# Fitting an antibody to a pentapeptide repeat protein

A surface that mixes exposed aromatic rings with charges of both signs poses a chemical problem: a binder must cover the rings without stranding polar groups away from water. An antibody Fv faced such a site on a pentapeptide repeat-containing protein from Caulobacter.

Target sequence: MDAQITESQLLARYRRGERVFSNLDIVADGSDALESAVLDGVEMRGCCLAVSLRGTSLRRSGMRCNLKTCDFTGADLTGADFRDAALCATTFKGAKMEGARFAGAFFHSYSLADGETPDW

Starting antibody: VH: EVQLVESGGGVVQPGGSLRLSCAASGFTFSDYEISWIRQAPGKGLEWVSGIEGKFRRAYYRDSVKGRFTISRDNSRKTLYLQMNSLRAEDTAVYYCARILDSRDYDGGFDYWGQGTTVTVSS VL: DIVMTQTPLSLPVTPGEPASISCRSNQDLRRFGRDSRLEWYLQKPGQSPRLLIYKASDRFSGVPDRFSGSGAGTDFTLRISRVEAEDVGVYYCMQSHKGPQTFGQGTKVDIK

Every structure and every effect on binding described here came from computation, not experiment. Antibody residues are marked HC (heavy chain) or LC (light chain) and numbered sequentially along each chain; unmarked residues belong to the target. Each mutant was built on, and compared with, the current lead, initially the starting antibody.

## 1. LC Arg31Gly/Arg34Tyr

In CDR-L1, LC Arg31 formed a salt bridge with Asp84, hydrogen-bonded to the backbones of Asp84 and Gly104, and lay against Phe106. LC Arg34 paired with Asp2.

Predicted affinity decreased. The glycine made no stable contact and the tyrosine only grazed Asn23, so the loss probably reflected removing two cations from acidic partners.

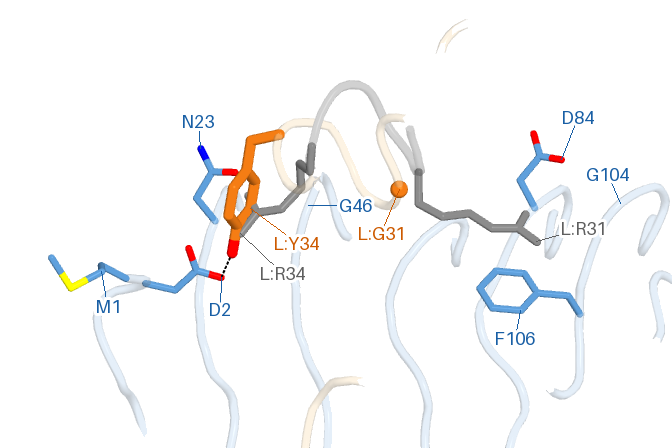
LC Arg31Gly/Arg34Tyr near Asp2, Asp84 and Phe106, with old side chains gray, new ones orange and target residues blue. Each close-up shows one of several predicted models, with close polar atoms joined by dashes; some don't hold up in repeat predictions, and the text doesn't count them.

## 2. HC Tyr59Phe and LC Gly99His

HC Tyr59, in CDR-H2, rested on Phe107 and Tyr110, while LC Gly99, in CDR-L3, brushed Ser109 and Ser111.

The pair was predicted to be strongly deleterious, and no reliable complex emerged. Histidine may have crowded the serines, or the missing hydroxyl may have mattered.

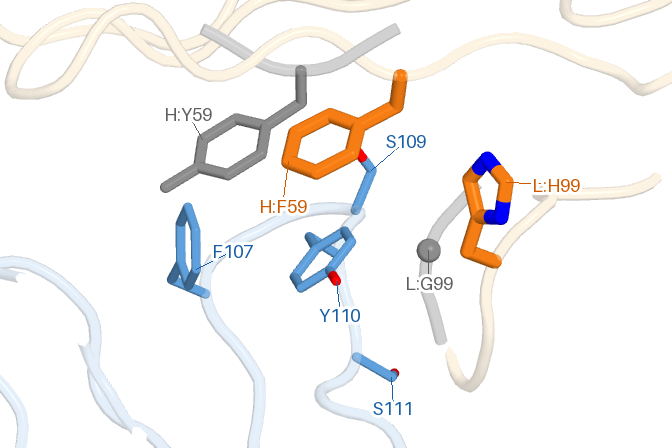
HC Tyr59Phe and LC Gly99His beside Phe107, Ser109, Tyr110 and Ser111.

## 3. LC Arg31Lys/Pro100Leu

LC Arg31 engaged Asp84, Gly104 and Phe106; LC Pro100 had no persistent target contact.

This mutant was predicted to be neutral and was not retained. Lysine kept only the Phe106 packing, and leucine stayed clear of the target. The arginine's polar bonds therefore seemed dispensable, although a new hydrogen bond from HC Asp101 to His108 may have compensated.

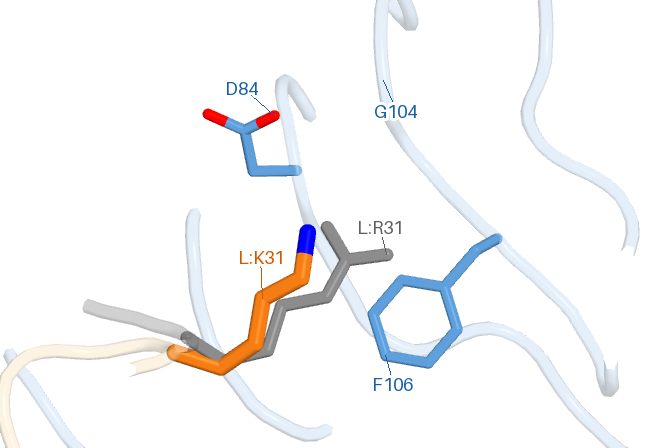
LC Arg31Lys beside Asp84, Gly104 and Phe106.

## 4. HC Arg57Trp and LC His97Tyr

HC Arg57, in CDR-H2, formed a salt bridge with Asp119. LC His97 made no lasting contact.

The mutant was predicted to bind better and became the current lead. Tryptophan packed against Phe107, Tyr110 and Trp120, plausibly burying enough aromatic surface to offset the lost ion pair. LC Tyr97 stayed off the target but could have contributed indirectly.

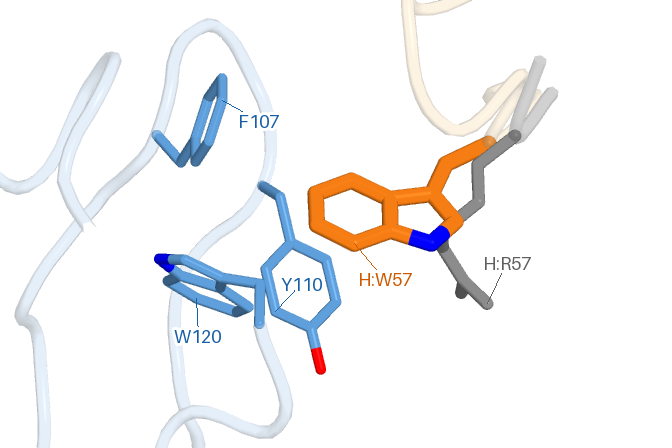
HC Arg57Trp among Phe107, Tyr110 and Trp120, with the old binder laid onto the new pose.

## 5. HC Glu33Thr/Phe55Thr

HC Glu33, in CDR-H1, lay against His108 and Ser109 and hydrogen-bonded to the serine's side chain and backbone. HC Phe55 contacted Phe107 and Trp120.

Predicted affinity fell sharply. The threonines retained only His108 and Trp120, respectively, and HC Asp101 lost its bonds to Lys68 and His108. Threonine was probably too short to reach Ser109 from HC position 33.

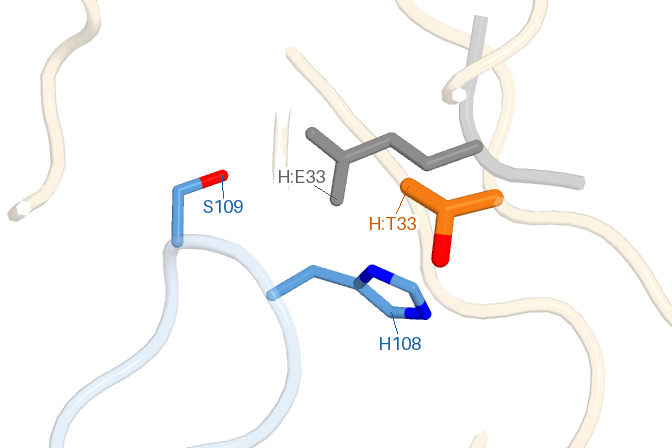
HC Glu33Thr next to His108 and Ser109.

## 6. HC Glu33Lys/Arg103Lys

HC Glu33 held His108 and Ser109, whereas HC Arg103, in CDR-H3, only skimmed Lys68.

The mutant was predicted to bind far worse and could not be placed confidently. Charge reversal was the likelier cause, since lysine cannot accept the hydrogen bonds that glutamate can.

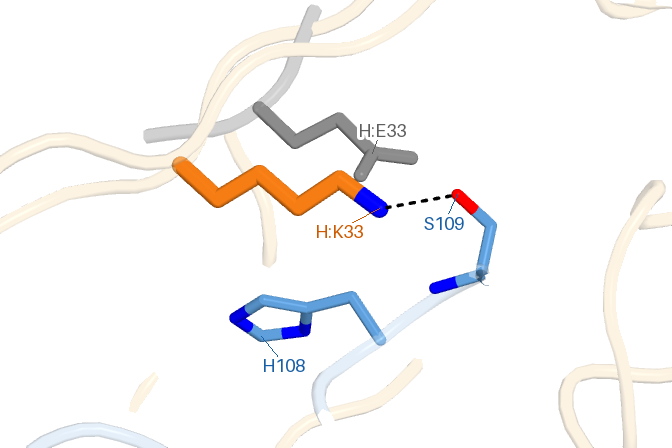
HC Glu33Lys at His108 and Ser109.

## 7. HC Glu33Asp/Tyr105Trp

Here the substitution of HC Glu33, the partner of Ser109, accompanied one at HC Tyr105, which formed a backbone hydrogen bond with Lys68.

The predicted effect was severely deleterious, leaving no trustworthy pose. Aspartate keeps the charge but is one methylene shorter, so reach may have mattered; the bulky tryptophan could equally have disturbed CDR-H3.

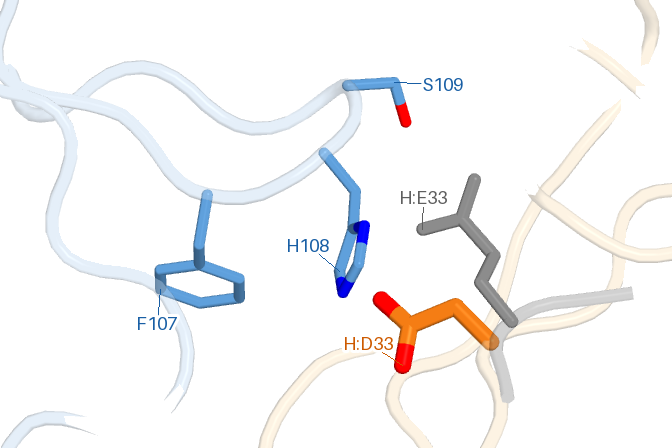
HC Glu33Asp near Phe107, His108 and Ser109.

## 8. LC Arg34Leu/Gln101Leu

LC Arg34 paired with Asp2, and LC Gln101, in CDR-L3, hydrogen-bonded to Ser109.

Predicted affinity dropped steeply. LC Leu34 scarcely reached Gly46, LC Leu101 merely packed on Ser109, and two heavy-chain hydrogen bonds to His108 disappeared. The leucines apparently offered too little packing to repay the lost polar interactions.

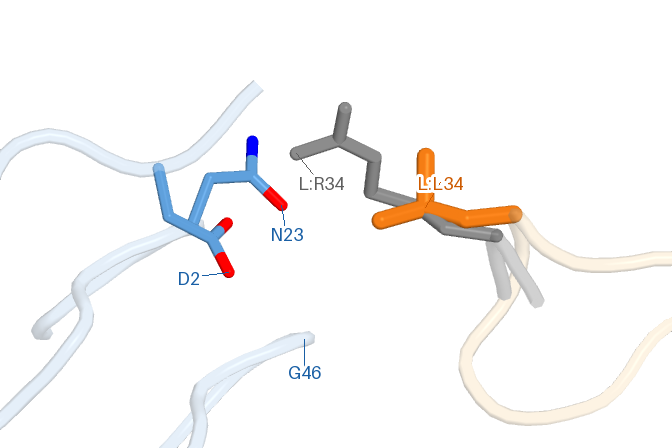
LC Arg34Leu near Asp2, Asn23 and Gly46.

## 9. HC Tyr105Phe and LC Arg34Tyr

HC Tyr105 made its backbone hydrogen bond with Lys68, and LC Arg34 its salt bridge with Asp2.

This combination was predicted to bind much worse, with no dependable binding geometry. Losing the salt bridge was again a plausible cause. Phenylalanine could in principle keep a backbone bond, so the contacts did not explain any cost of removing the hydroxyl.

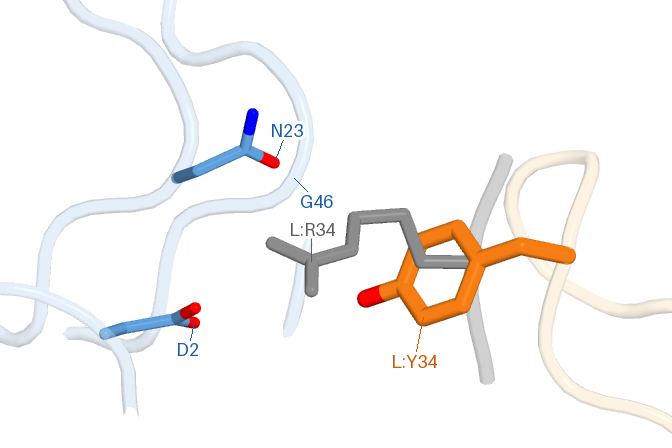
LC Arg34Tyr with Asp2, Asn23 and Gly46.

## 10. LC Phe32Tyr/Arg37Val

LC Phe32 nestled among Arg64, Cys65, Asn66, Ala85, Ala86 and Phe106. LC Arg37 also leaned on Phe106.

The substitutions were predicted to be highly deleterious. Tyrosine gained hydrogen bonds to the backbones of Cys65, Asp84 and Ala86 but lost much of the original packing, and valine no longer reached the target. The new bonds probably could not repay desolvating the hydroxyl and uncovering Phe106.

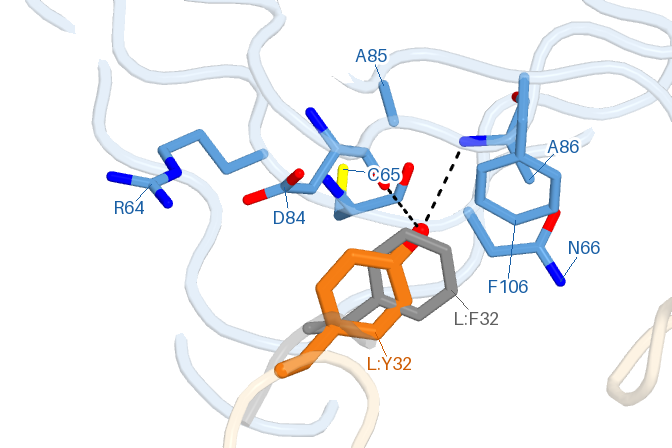
LC Phe32Tyr among Arg64, Cys65, Asp84, Ala86 and Phe106.

## 11. HC Phe55Ile/Ser102Thr

HC Phe55 packed against Phe107 and Trp120, and HC Ser102 formed a backbone hydrogen bond with Lys68.

Predicted affinity increased, making this mutant the current lead. Isoleucine had no stable contact, threonine preserved the backbone bond, and HC Arg56 moved against Phe107. These contacts did not readily explain the gain; the β-branched residues may have steadied their loops.

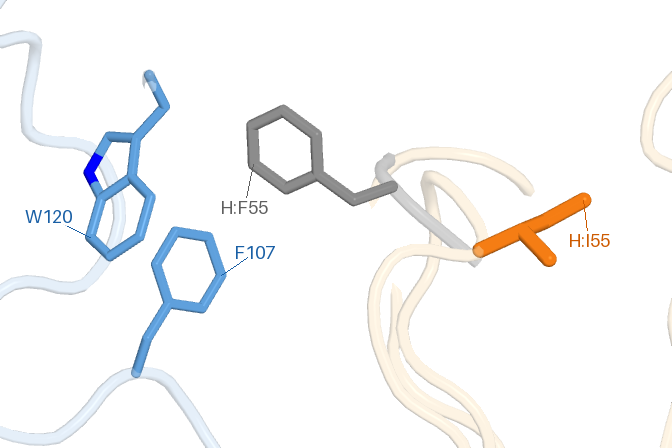
HC Phe55Ile beside Phe107 and Trp120.

## 12. HC Trp57Arg/Asp104Gly

HC Trp57 covered Phe107, Tyr110 and Trp120, while HC Asp104 made a backbone hydrogen bond with Asn66.

The mutant was predicted to bind worse. Arginine formed salt bridges with Glu116 and Asp119 and still touched Tyr110 and Trp120, but not Phe107. Glycine kept the backbone bond yet may have loosened CDR-H3, where HC Asp101 lost its hydrogen bond to His108.

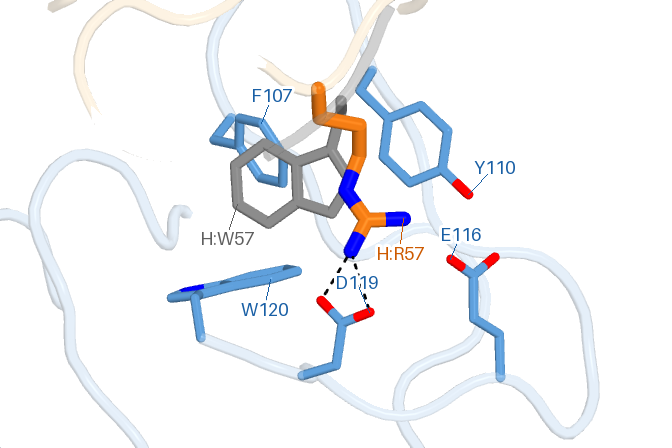
HC Trp57Arg near Tyr110, Glu116, Asp119 and Trp120, with the old binder laid onto the new pose.

## 13. HC Trp57Arg and LC Gln101Phe

HC Trp57 sat on the same three aromatic rings, and LC Gln101 hydrogen-bonded to Ser109.

The pair was predicted to be beneficial and was carried forward as the current lead. Arginine packed on Phe107 and Tyr110, hydrogen-bonded to Tyr110, and paired with Glu116 and Asp119. Phenylalanine covered both His108 and Ser109, whereas leucine had reached only the serine. Since the same arginine substitution appeared in mutant 12, its partner probably made the difference.

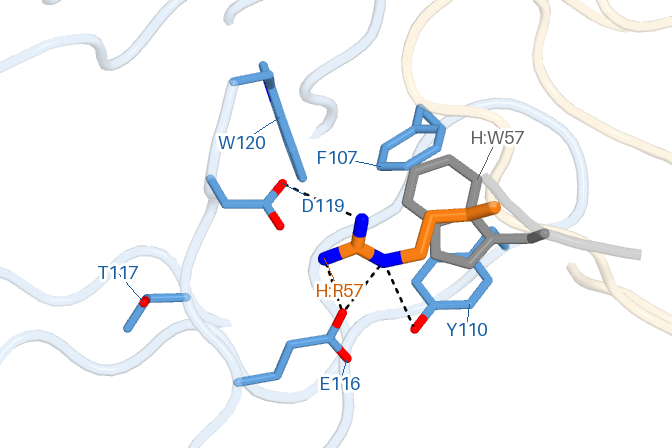
HC Trp57Arg among Phe107, Tyr110, Glu116 and Asp119.

## 14. HC Arg57Leu and LC Phe32Glu

HC Arg57 bridged those aromatic and acidic residues, and LC Phe32 packed against Arg64–Asn66 and Asp84–Ala86.

A large decrease in affinity was predicted. Leucine touched Tyr110 and Trp120 but could form no salt bridges. Glutamate lost Arg64, Asp84 and Ala85, and probably paid heavily for burying a charge in a space suited to a nonpolar ring.

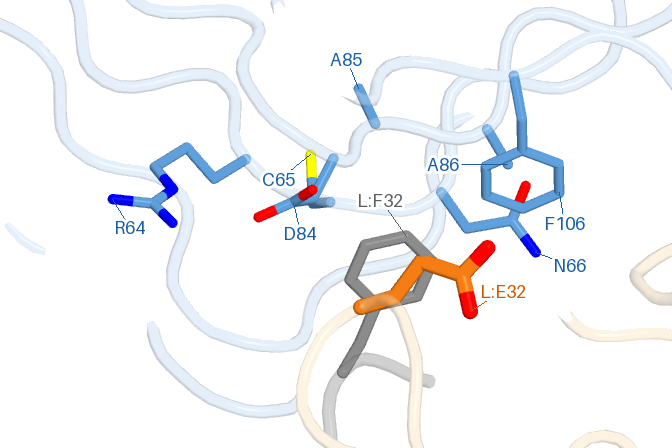
LC Phe32Glu near Arg64, Cys65, Asn66, Ala86 and Phe106.

## 15. HC Arg56Gly and LC Phe101His

HC Arg56 now lacked a persistent contact, while LC Phe101 lay over His108 and Ser109.

The mutant was predicted to bind substantially worse. Histidine packed on and hydrogen-bonded to Ser109 but left His108, suggesting that nonpolar coverage was worth more than that bond. Glycine made no contact, though it may have made CDR-H2 more flexible.

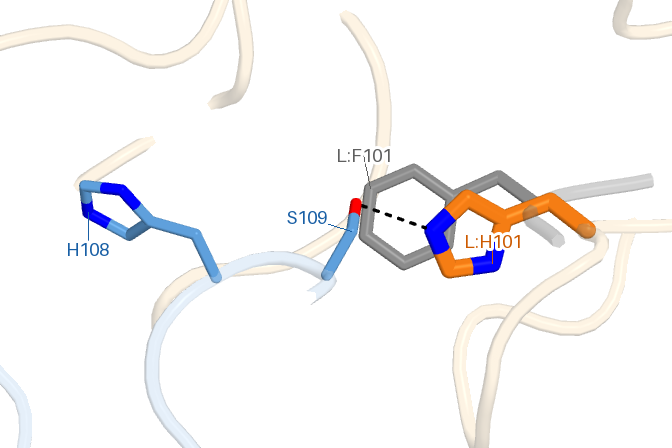
LC Phe101His beside His108 and Ser109.

## What the target wants from a binder

The best design was mutant 13, predicted to bind far better than the starting antibody, with a confidently modelled interface. Its net substitutions were HC Phe55Ile/Ser102Thr and LC His97Tyr/Gln101Phe.

Final antibody: VH: EVQLVESGGGVVQPGGSLRLSCAASGFTFSDYEISWIRQAPGKGLEWVSGIEGKIRRAYYRDSVKGRFTISRDNSRKTLYLQMNSLRAEDTAVYYCARILDTRDYDGGFDYWGQGTTVTVSS VL: DIVMTQTPLSLPVTPGEPASISCRSNQDLRRFGRDSRLEWYLQKPGQSPRLLIYKASDRFSGVPDRFSGSGAGTDFTLRISRVEAEDVGVYYCMQSYKGPFTFGQGTKVDIK

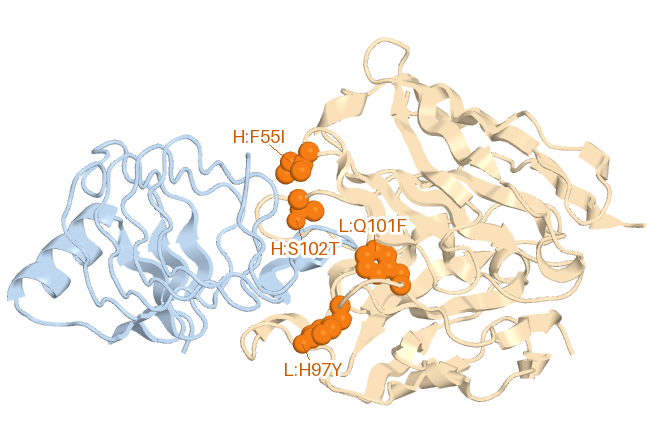
The final complex, with the target pale blue, the binder pale orange and side chains that differ from the start as orange spheres.

Substitutions were always paired, so individual preferences remain inferences. The predictions favor surrounding His108 and Ser109 with a long hydrogen-bond acceptor at HC Glu33 and a nonpolar ring at LC Phe101, supported by HC Ile99 and HC Asp106. HC position 57 suits a large, flat-ended side chain over Phe107 and Tyr110: tryptophan served, and arginine also reached Glu116 and Asp119.

Elsewhere, the predictions favor an unmodified phenyl ring at LC Phe32, a cation at LC Arg34 facing Asp2 and Asp25, and long side chains at LC positions 31 and 37 against Phe106. CDR-H3 is best left holding Lys68 and Asn66 through backbone hydrogen bonds and the HC Asp101–Lys68 salt bridge. They disfavor shortening HC Glu33 or reversing its charge, neutralizing LC Arg34, adding polarity at LC Phe32, replacing HC Tyr105 and introducing glycine into the binding loops.